Scientist: The target is a bacterial type II toxin-antitoxin system toxin of the RelE/ParE family: MKKIRAVFYKTTGGIEPVREFLKEHSAPDKRIVGADIATVEFGWPIGMPTCKPLGEGLWEVRSNISDGRIVRIIFCIINGQMILLHGFIKKDRKTPKVDLDLAKHRKKELQ

The starting design is a 69-residue minibinder: SKDWLPTLKERRKGLKKLVKEAKDIEGLKKYIRKLIAQAQKGKAEDDDGNDEFFDRVLKIRREALAMLN

Co-folded model of the target and the binder:
């Protein structure tokens, strides 16, 4: 049984940015990302294996996909749900400020 | 800021309860060792200054493993 359930953040226009971001990737890469999200769903908060805090209630899950790329998904926990706020690819291991600020903005909209 | 502290407090309570109620001791030890290894890897790969976060996660998980010995 999952500990929490992942849901996509939805803009007022009905767009789910993380879903659209994931659609840009191959089926094998999407399966890797999906498995890492599921690991958070099953392990939160006791067995959270690949997540790290970003501050202000934000968290990041990382997936190592093809060609040495890292998919990063920023999420928050609201009402027992893992809200997938923003997805991006960066080869640098640091979380860029622009991506963090976008996720902060989206989290504020939900509160 | 350490806004992750309430989450770790919840984790510590949950993991201790799991340990106290464990029926498959060896299976739980194996699971906790996996969690320790994952936290060690996360600390080694972290570029965002989260050493204290990972150290506390490791402490919690090692404490839980010790309760099973």
């Amino acid at each position: 049984m999952k500990k929490i359930r992942a849901v996509f953040y939805k803009t007022t226009g009905g767009i789910e940015p993380v879903r659209e971001f994931l659609k840009e990737h191959s089926a094998p890469d999407k399966r890797i990302v999906g498995a890492d999200i599921a690991t958070v769903e099953f392990g939160w908060p006791i067995g959270m294996p690949t997540c790290k805090p970003l501050g202000e209630g934000l968290w990041e899950v990382r997936s190592n996909i093809s060609d040495g790329r890292i998919v990063r998904i920023i999420f928050c926990i609201i009402n027992g749900q893992m809200i997938l706020l923003h997805g991006f690819i960066k080869k640098d291991r640091k979380t860029p400020k622009v991506d963090l600020d976008l996720a902060k903005h989206r989290k504020k909209e939900l509160q | 800021s350490k806004d992750w502290l309430p989450t770790l407090k919840e984790r510590r309570k949950g993991l201790k309860k799991l340990v106290k109620e464990a029926k498959d001791i060896e299976g739980l030890k194996k699971y906790i060792r996996k969690l320790i290894a994952q936290a060690q890897k996360g600390k080694a790969e972290d570029d965002d200054g989260n050493d204290e976060f990972f150290d506390r996660v490791l402490k919690i998980r090692r404490e839980a493993l010790a309760m099973l010995n």

Where do they meet?

Colleague: The site centres on the target's loop from Trp44 to Cys51 and its strand residues Lys52, Pro53 and Trp59. The binder's three helices cover this largely nonpolar surface, while its acidic loop, Asp46 to Asp48, meets the target's Lys52, Arg93 and Lys94. All structures and binding effects here are model predictions, not experimental findings.

Scientist: The first round changes lysine 34 and glutamine 38, both in helix 2, to glutamate. What happens?

Colleague: The pair is predicted to bind better and becomes the incumbent. The binder's Gln38 rests against target Pro49. Glu38 also reaches target Met48 and Thr50, hydrogen bonding to the threonine's backbone and side chain. Binder position 34 goes from no lasting contact to grazing Met48. The new hydrogen bonds are a plausible cause, though neither edit is tested alone.

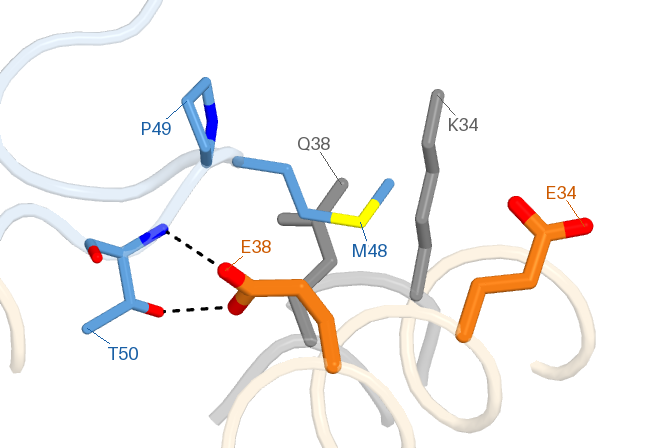
Glutamine 38 to glutamate and lysine 34 to glutamate, with old side chains gray, new ones orange, and target Met48, Pro49 and Thr50 blue. Dashes in these pictures mark polar contacts in a single prediction; the text goes by what most predictions agree on, which may be fewer bonds.

Scientist: What about glutamate 10 to isoleucine in helix 1, with arginine 61 to threonine in helix 3?

Colleague: That is expected to reduce affinity sharply. In the incumbent, Glu10 lies against target Pro45, and Arg61 hydrogen bonds to target Thr50 and the backbone of Ile46 and Gly47. Threonine is probably too short to do that, but the variant cannot be placed reliably, and either edit could be responsible.

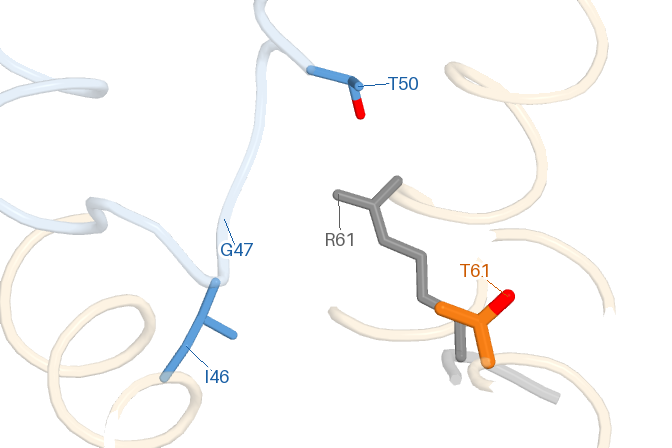
Arginine 61 to threonine, overlaid on the earlier pose, near target Ile46, Gly47 and Thr50.

Scientist: And glutamate 38 to tryptophan, alone?

Colleague: It is predicted to bind worse. Tryptophan keeps the contact with target Pro49 but gives up Met48 and the hydrogen bonds to Thr50. Binder Thr7 also loses target Trp44, and binder Phe53 loses Thr50. A large ring seems a poor substitute for a carboxylate that accepts hydrogen bonds from this loop.

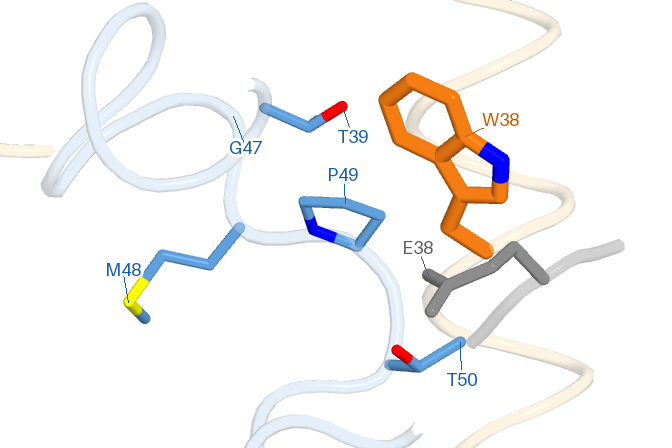
Glutamate 38 to tryptophan beside target Met48, Pro49 and Thr50.

Scientist: How do two loop edits fare, aspartate 3 to serine and aspartate 48 to asparagine?

Colleague: Together they are predicted to be damaging. Binder Asp3 hydrogen bonds to the backbone of target Glu56 and Gly57. Binder Asp48 forms a salt bridge with target Lys52, touches Lys94 and hydrogen bonds to Thr95. Both replacements are polar but neutral, so lost charge may matter, although their own contacts are uncertain.

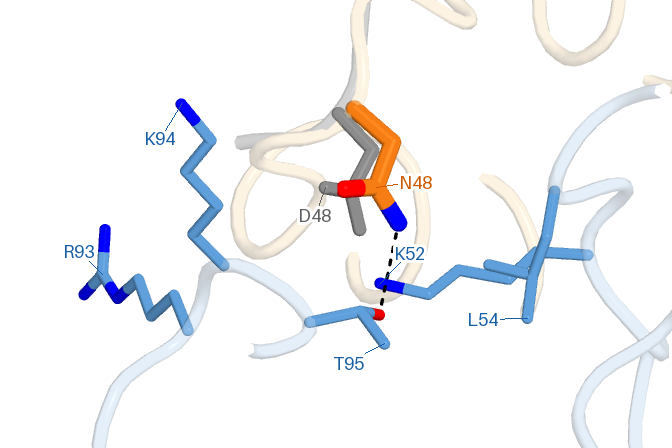
Aspartate 48 to asparagine among target Lys52, Lys94 and Thr95.

Scientist: Suppose the only edit is aspartate 48 to arginine.

Colleague: Affinity is expected to fall. No dependable arrangement emerges for this variant, but it puts a positive charge where aspartate pairs with target Lys52, close to Arg93 and Lys94. Losing that attraction, and perhaps adding repulsion, would account for the result.

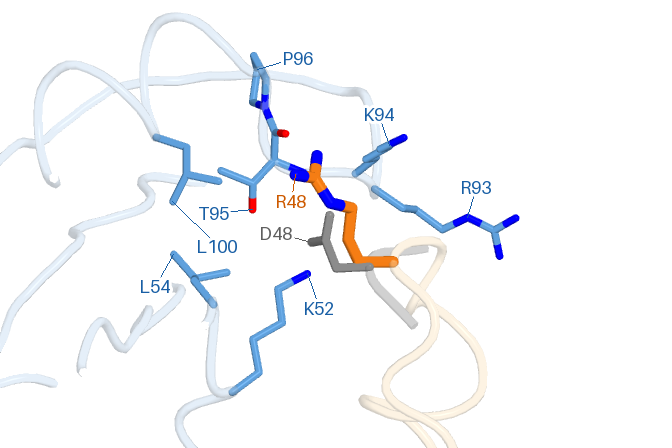
Aspartate 48 to arginine, overlaid on the earlier pose, near target Lys52, Arg93, Lys94 and Thr95.

Scientist: What comes of aspartate 3 to glutamine with tryptophan 4 to isoleucine, where helix 1 begins?

Colleague: This variant is predicted to bind far worse. The incumbent's Trp4 lies against target Pro53 and Trp59, next to the backbone hydrogen bonds made by its Asp3. Isoleucine lacks the broad aromatic face, and glutamine is longer than aspartate and uncharged. Either could loosen this end of the interface, but the new geometry is unresolved.

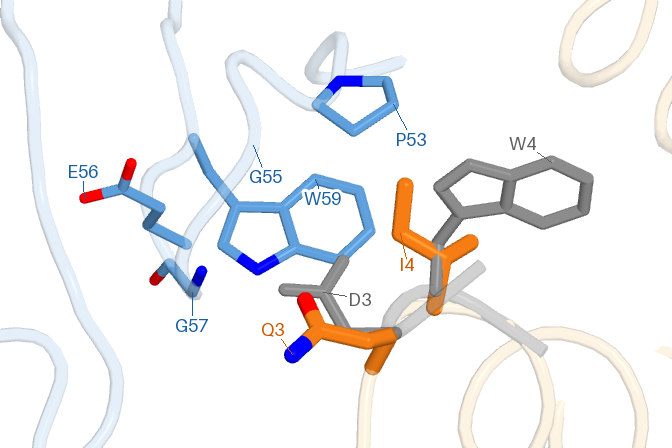
Aspartate 3 to glutamine and tryptophan 4 to isoleucine, overlaid on the earlier pose, near target Pro53, Glu56, Gly57 and Trp59.

Scientist: Back in helix 2, what does glutamate 38 to tyrosine do?

Colleague: It is predicted to be severely damaging. Where the tyrosine would sit is unclear, but the glutamate that fits against target Met48, Pro49 and Thr50 is gone. Taken with the tryptophan result, this suggests that aromatic bulk suits the position poorly, even when it carries a hydroxyl.

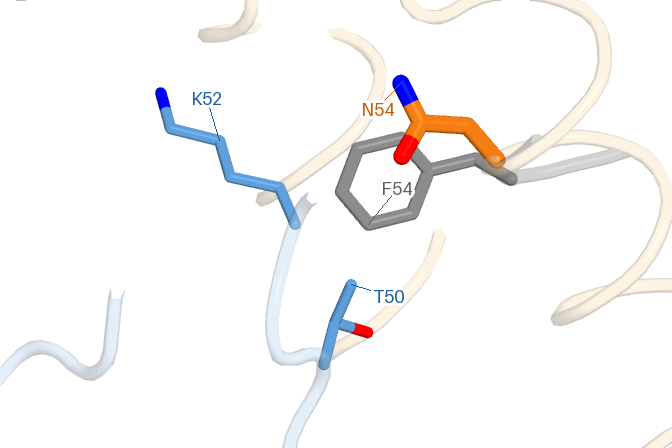
Glutamate 38 to tyrosine, overlaid on the earlier pose, beside target Met48, Pro49 and Thr50.

Scientist: And phenylalanine 54 to asparagine, in helix 3?

Colleague: A large loss of affinity is expected. The incumbent's Phe54 leans on target Thr50 and Lys52, both of which offer nonpolar carbon to a ring. Small, polar asparagine probably cannot cover that surface, though its placement is too uncertain to confirm this.

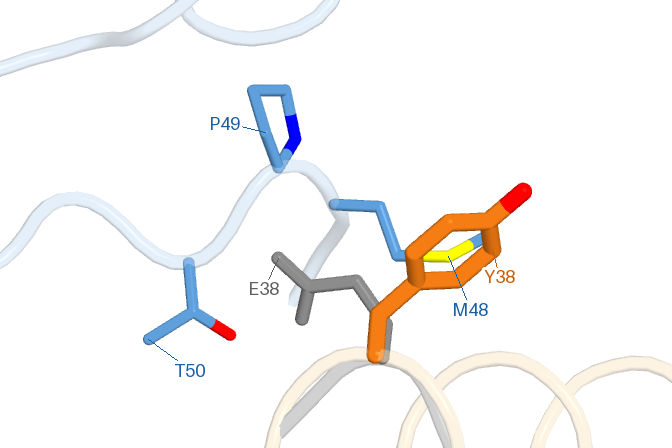
Phenylalanine 54 to asparagine beside target Thr50 and Lys52.

Scientist: In the acidic loop, what about aspartate 47 to phenylalanine with aspartate 48 to tyrosine?

Colleague: The design is predicted to bind much worse. The edits remove the charges behind two salt bridges, binder Asp47 to target Arg93 and binder Asp48 to target Lys52. The rings have no trustworthy modelled position, but they presumably complement this basic patch less well.

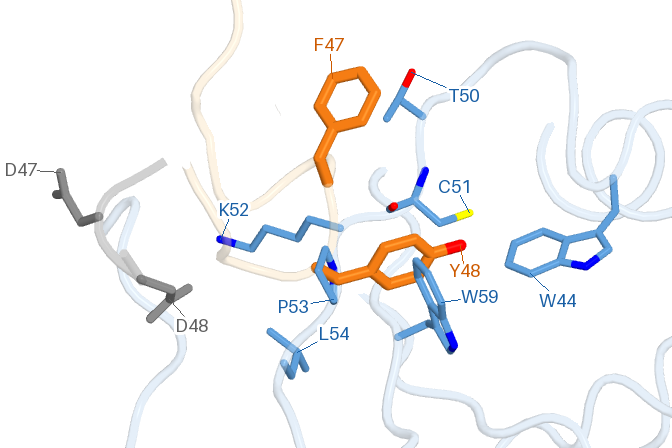
Aspartate 47 to phenylalanine and aspartate 48 to tyrosine, overlaid on the earlier pose, with target Lys52, Pro53 and Leu54.

Scientist: The next round has tryptophan 4 to phenylalanine and glycine 14 to leucine, both in helix 1. How does it fare?

Colleague: It is expected to reduce affinity greatly. In the incumbent, Trp4 covers target Pro53 and Trp59, while Gly14 just brushes target Ile46. A smaller ring might cover less, and leucine might crowd Ile46. Without a reliable structure, both remain conjecture.

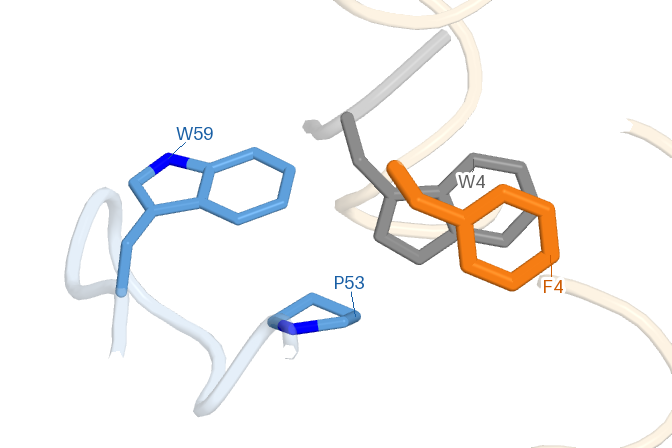
Tryptophan 4 to phenylalanine beside target Pro53 and Trp59.

Scientist: What if leucine 35 to phenylalanine, in helix 2, accompanies aspartate 48 to tyrosine?

Colleague: That combination is predicted to be highly damaging. Binder Leu35 nestles against target Gly47 and Met48, where a rigid ring may not fit, and tyrosine again removes the charge that pairs with target Lys52. The variant's contacts cannot be established, nor can the phenylalanine's share of the loss.

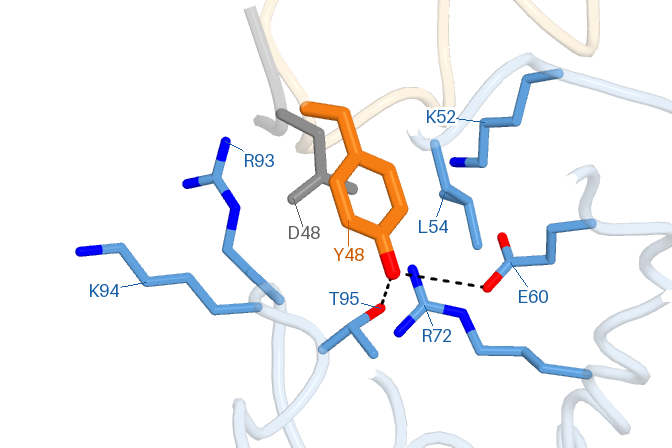
Aspartate 48 to tyrosine among target Lys52, Arg72, Lys94 and Thr95.

Scientist: What about glutamate 10 to aspartate and arginine 11 to glutamine, in helix 1?

Colleague: This design is predicted to bind far better, and both edits join Glu34 and Glu38 in the incumbent. Binder Asp10 still touches target Pro45. Binder Gln11 keeps the arginine's contacts with Pro45 and Ile46, but not its hydrogen bond to the Pro45 backbone. Elsewhere, binder Leu35 gains target Ile46, binder Thr7 loses target Trp44, and binder Arg61 loses its hydrogen bond to Ile46. Shorter side chains may settle more easily against this loop, but the contacts do not explain so large a gain.

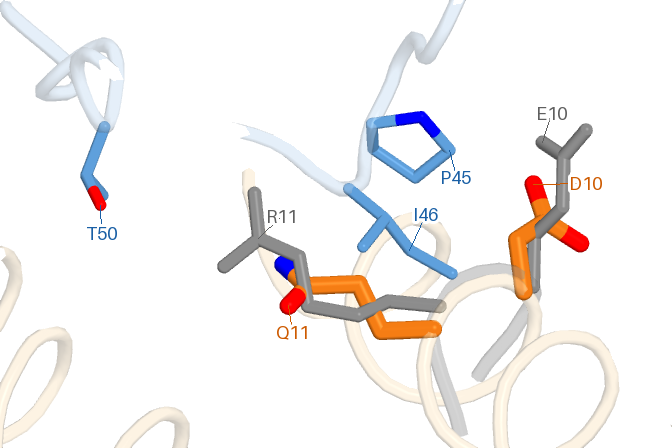
Glutamate 10 to aspartate and arginine 11 to glutamine near target Pro45, Ile46 and Thr50.

Scientist: On that background, what does aspartate 48 to phenylalanine do?

Colleague: Predicted binding is far worse. The ring finds target Leu54 and Leu100, and binder Asp47 gains salt bridges to target Arg62 and Arg72. However, position 48 gives up its salt bridge to target Lys52, its contact with Lys94 and its hydrogen bonds to Thr95. The new contacts apparently cannot repay that loss.

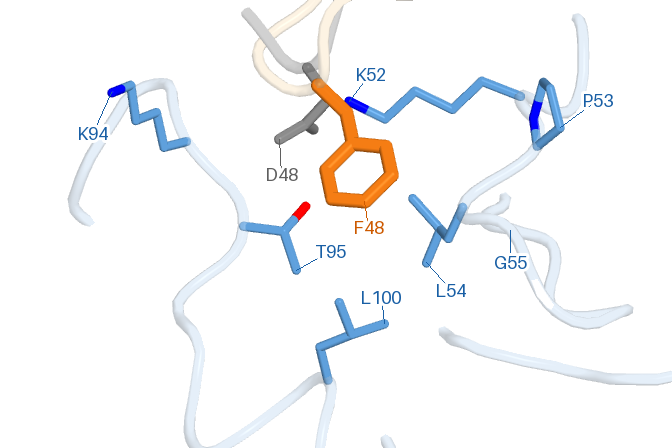
Aspartate 48 to phenylalanine among target Lys52, Leu54, Thr95 and Leu100.

Scientist: And phenylalanine 53 to tryptophan, in helix 3?

Colleague: The edit is predicted to be advantageous and is carried forward. Tryptophan preserves the phenylalanine's contacts with target Pro53 and Trp59 and adds a hydrogen bond to the backbone of Cys51. Binder Thr7 also regains target Trp44, and binder Gln11 now hydrogen bonds to the backbone of target Pro45. The likely benefit is that the indole supplies a hydrogen bond donor while keeping an aromatic face.

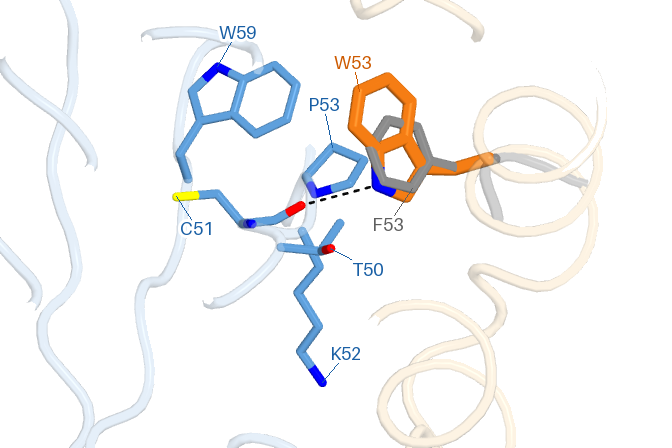
Phenylalanine 53 to tryptophan beside target Cys51, Pro53 and Trp59.

Scientist: How about tryptophan 4 to phenylalanine with glutamate 38 to lysine?

Colleague: They are expected to reduce affinity steeply. Binder Phe4 reaches target Pro53 but no longer Trp59. Binder Lys38 retains only target Pro49, losing Met48 and the hydrogen bonds to Thr50. The binder's Thr7, Gln11 and Tyr31 also lose contacts with that loop, although its Trp53 and Arg61 gain some. Two parts of the interface seem to suffer at once, so neither edit takes sole blame.

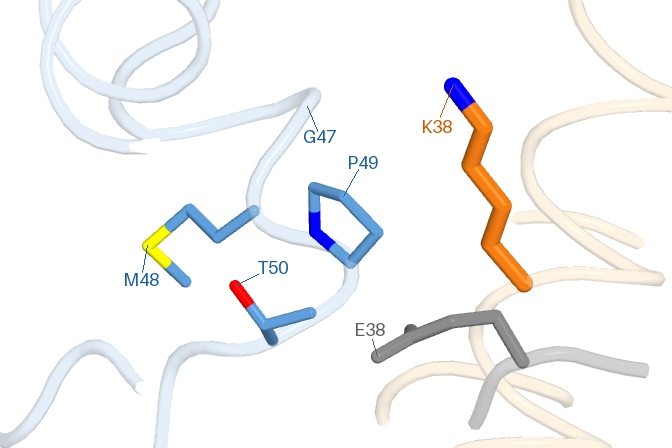
Glutamate 38 to lysine beside target Met48, Pro49 and Thr50.

Scientist: What does alanine 39 to glutamate do in helix 2?

Colleague: It is predicted to be tolerated, with binding essentially unchanged, so the incumbent stays. Alanine only skims target Thr50, whereas glutamate hydrogen bonds to it. Meanwhile binder Glu38 loses its own hydrogen bonds to Thr50 and its contact with Pro49, and binder Asp48 comes near the like-charged target Glu60. It looks like one glutamate taking over from another for no net gain.

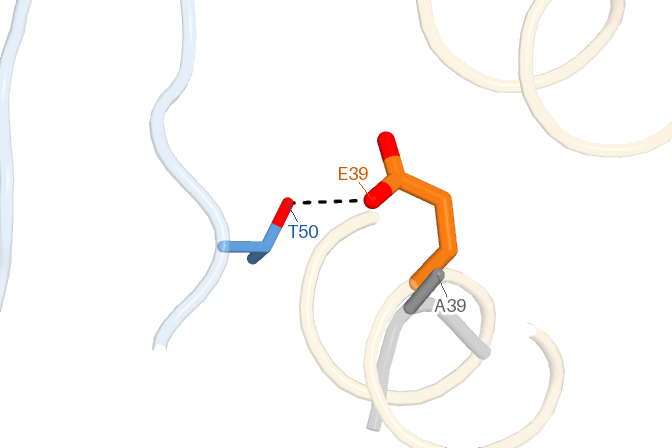
Alanine 39 to glutamate beside target Thr50.

Scientist: Which design is best overall?

Colleague: The one carrying Asp10, Gln11, Glu34, Glu38 and Trp53, which has a confidently modelled interface and is predicted to bind far better than the start: SKDWLPTLKDQRKGLKKLVKEAKDIEGLKKYIRELIAEAQKGKAEDDDGNDEWFDRVLKIRREALAMLN

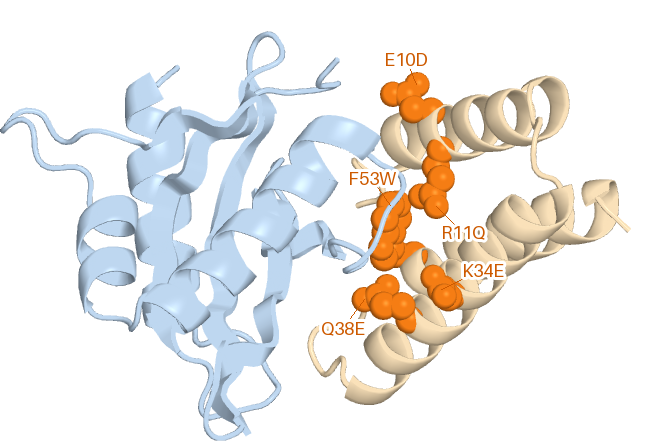
The final complex, with the target pale blue, the binder pale orange, and side chains that differ from the start as orange spheres.

Scientist: So what does this target want from a binder?

Colleague: The predictions favor aromatic cover over its strand residues: binder Trp4 and Trp53 against target Pro53 and Trp59, and binder Phe54 against target Lys52 and nearby Thr50. Single edits support Trp53 and Phe54, whereas the case for Trp4 rests on paired edits.

Along the target's Pro45 to Thr50 loop, they favor binder Asp10 and Gln11 as a pair, with Leu35 retained for nonpolar contact and Glu38 accepting hydrogen bonds from target Thr50. They also favor keeping the binder's acidic loop, especially Asp48, against the target's Lys52, Arg72 and Arg93 to Thr95.

On the binder, the predictions argue against aromatic rings at 38 or 48, a positive charge at 48, and a small polar residue at 54. Extra bulk appears to help where it preserves existing contacts and adds a hydrogen bond, and to hurt where it displaces a well-paired carboxylate.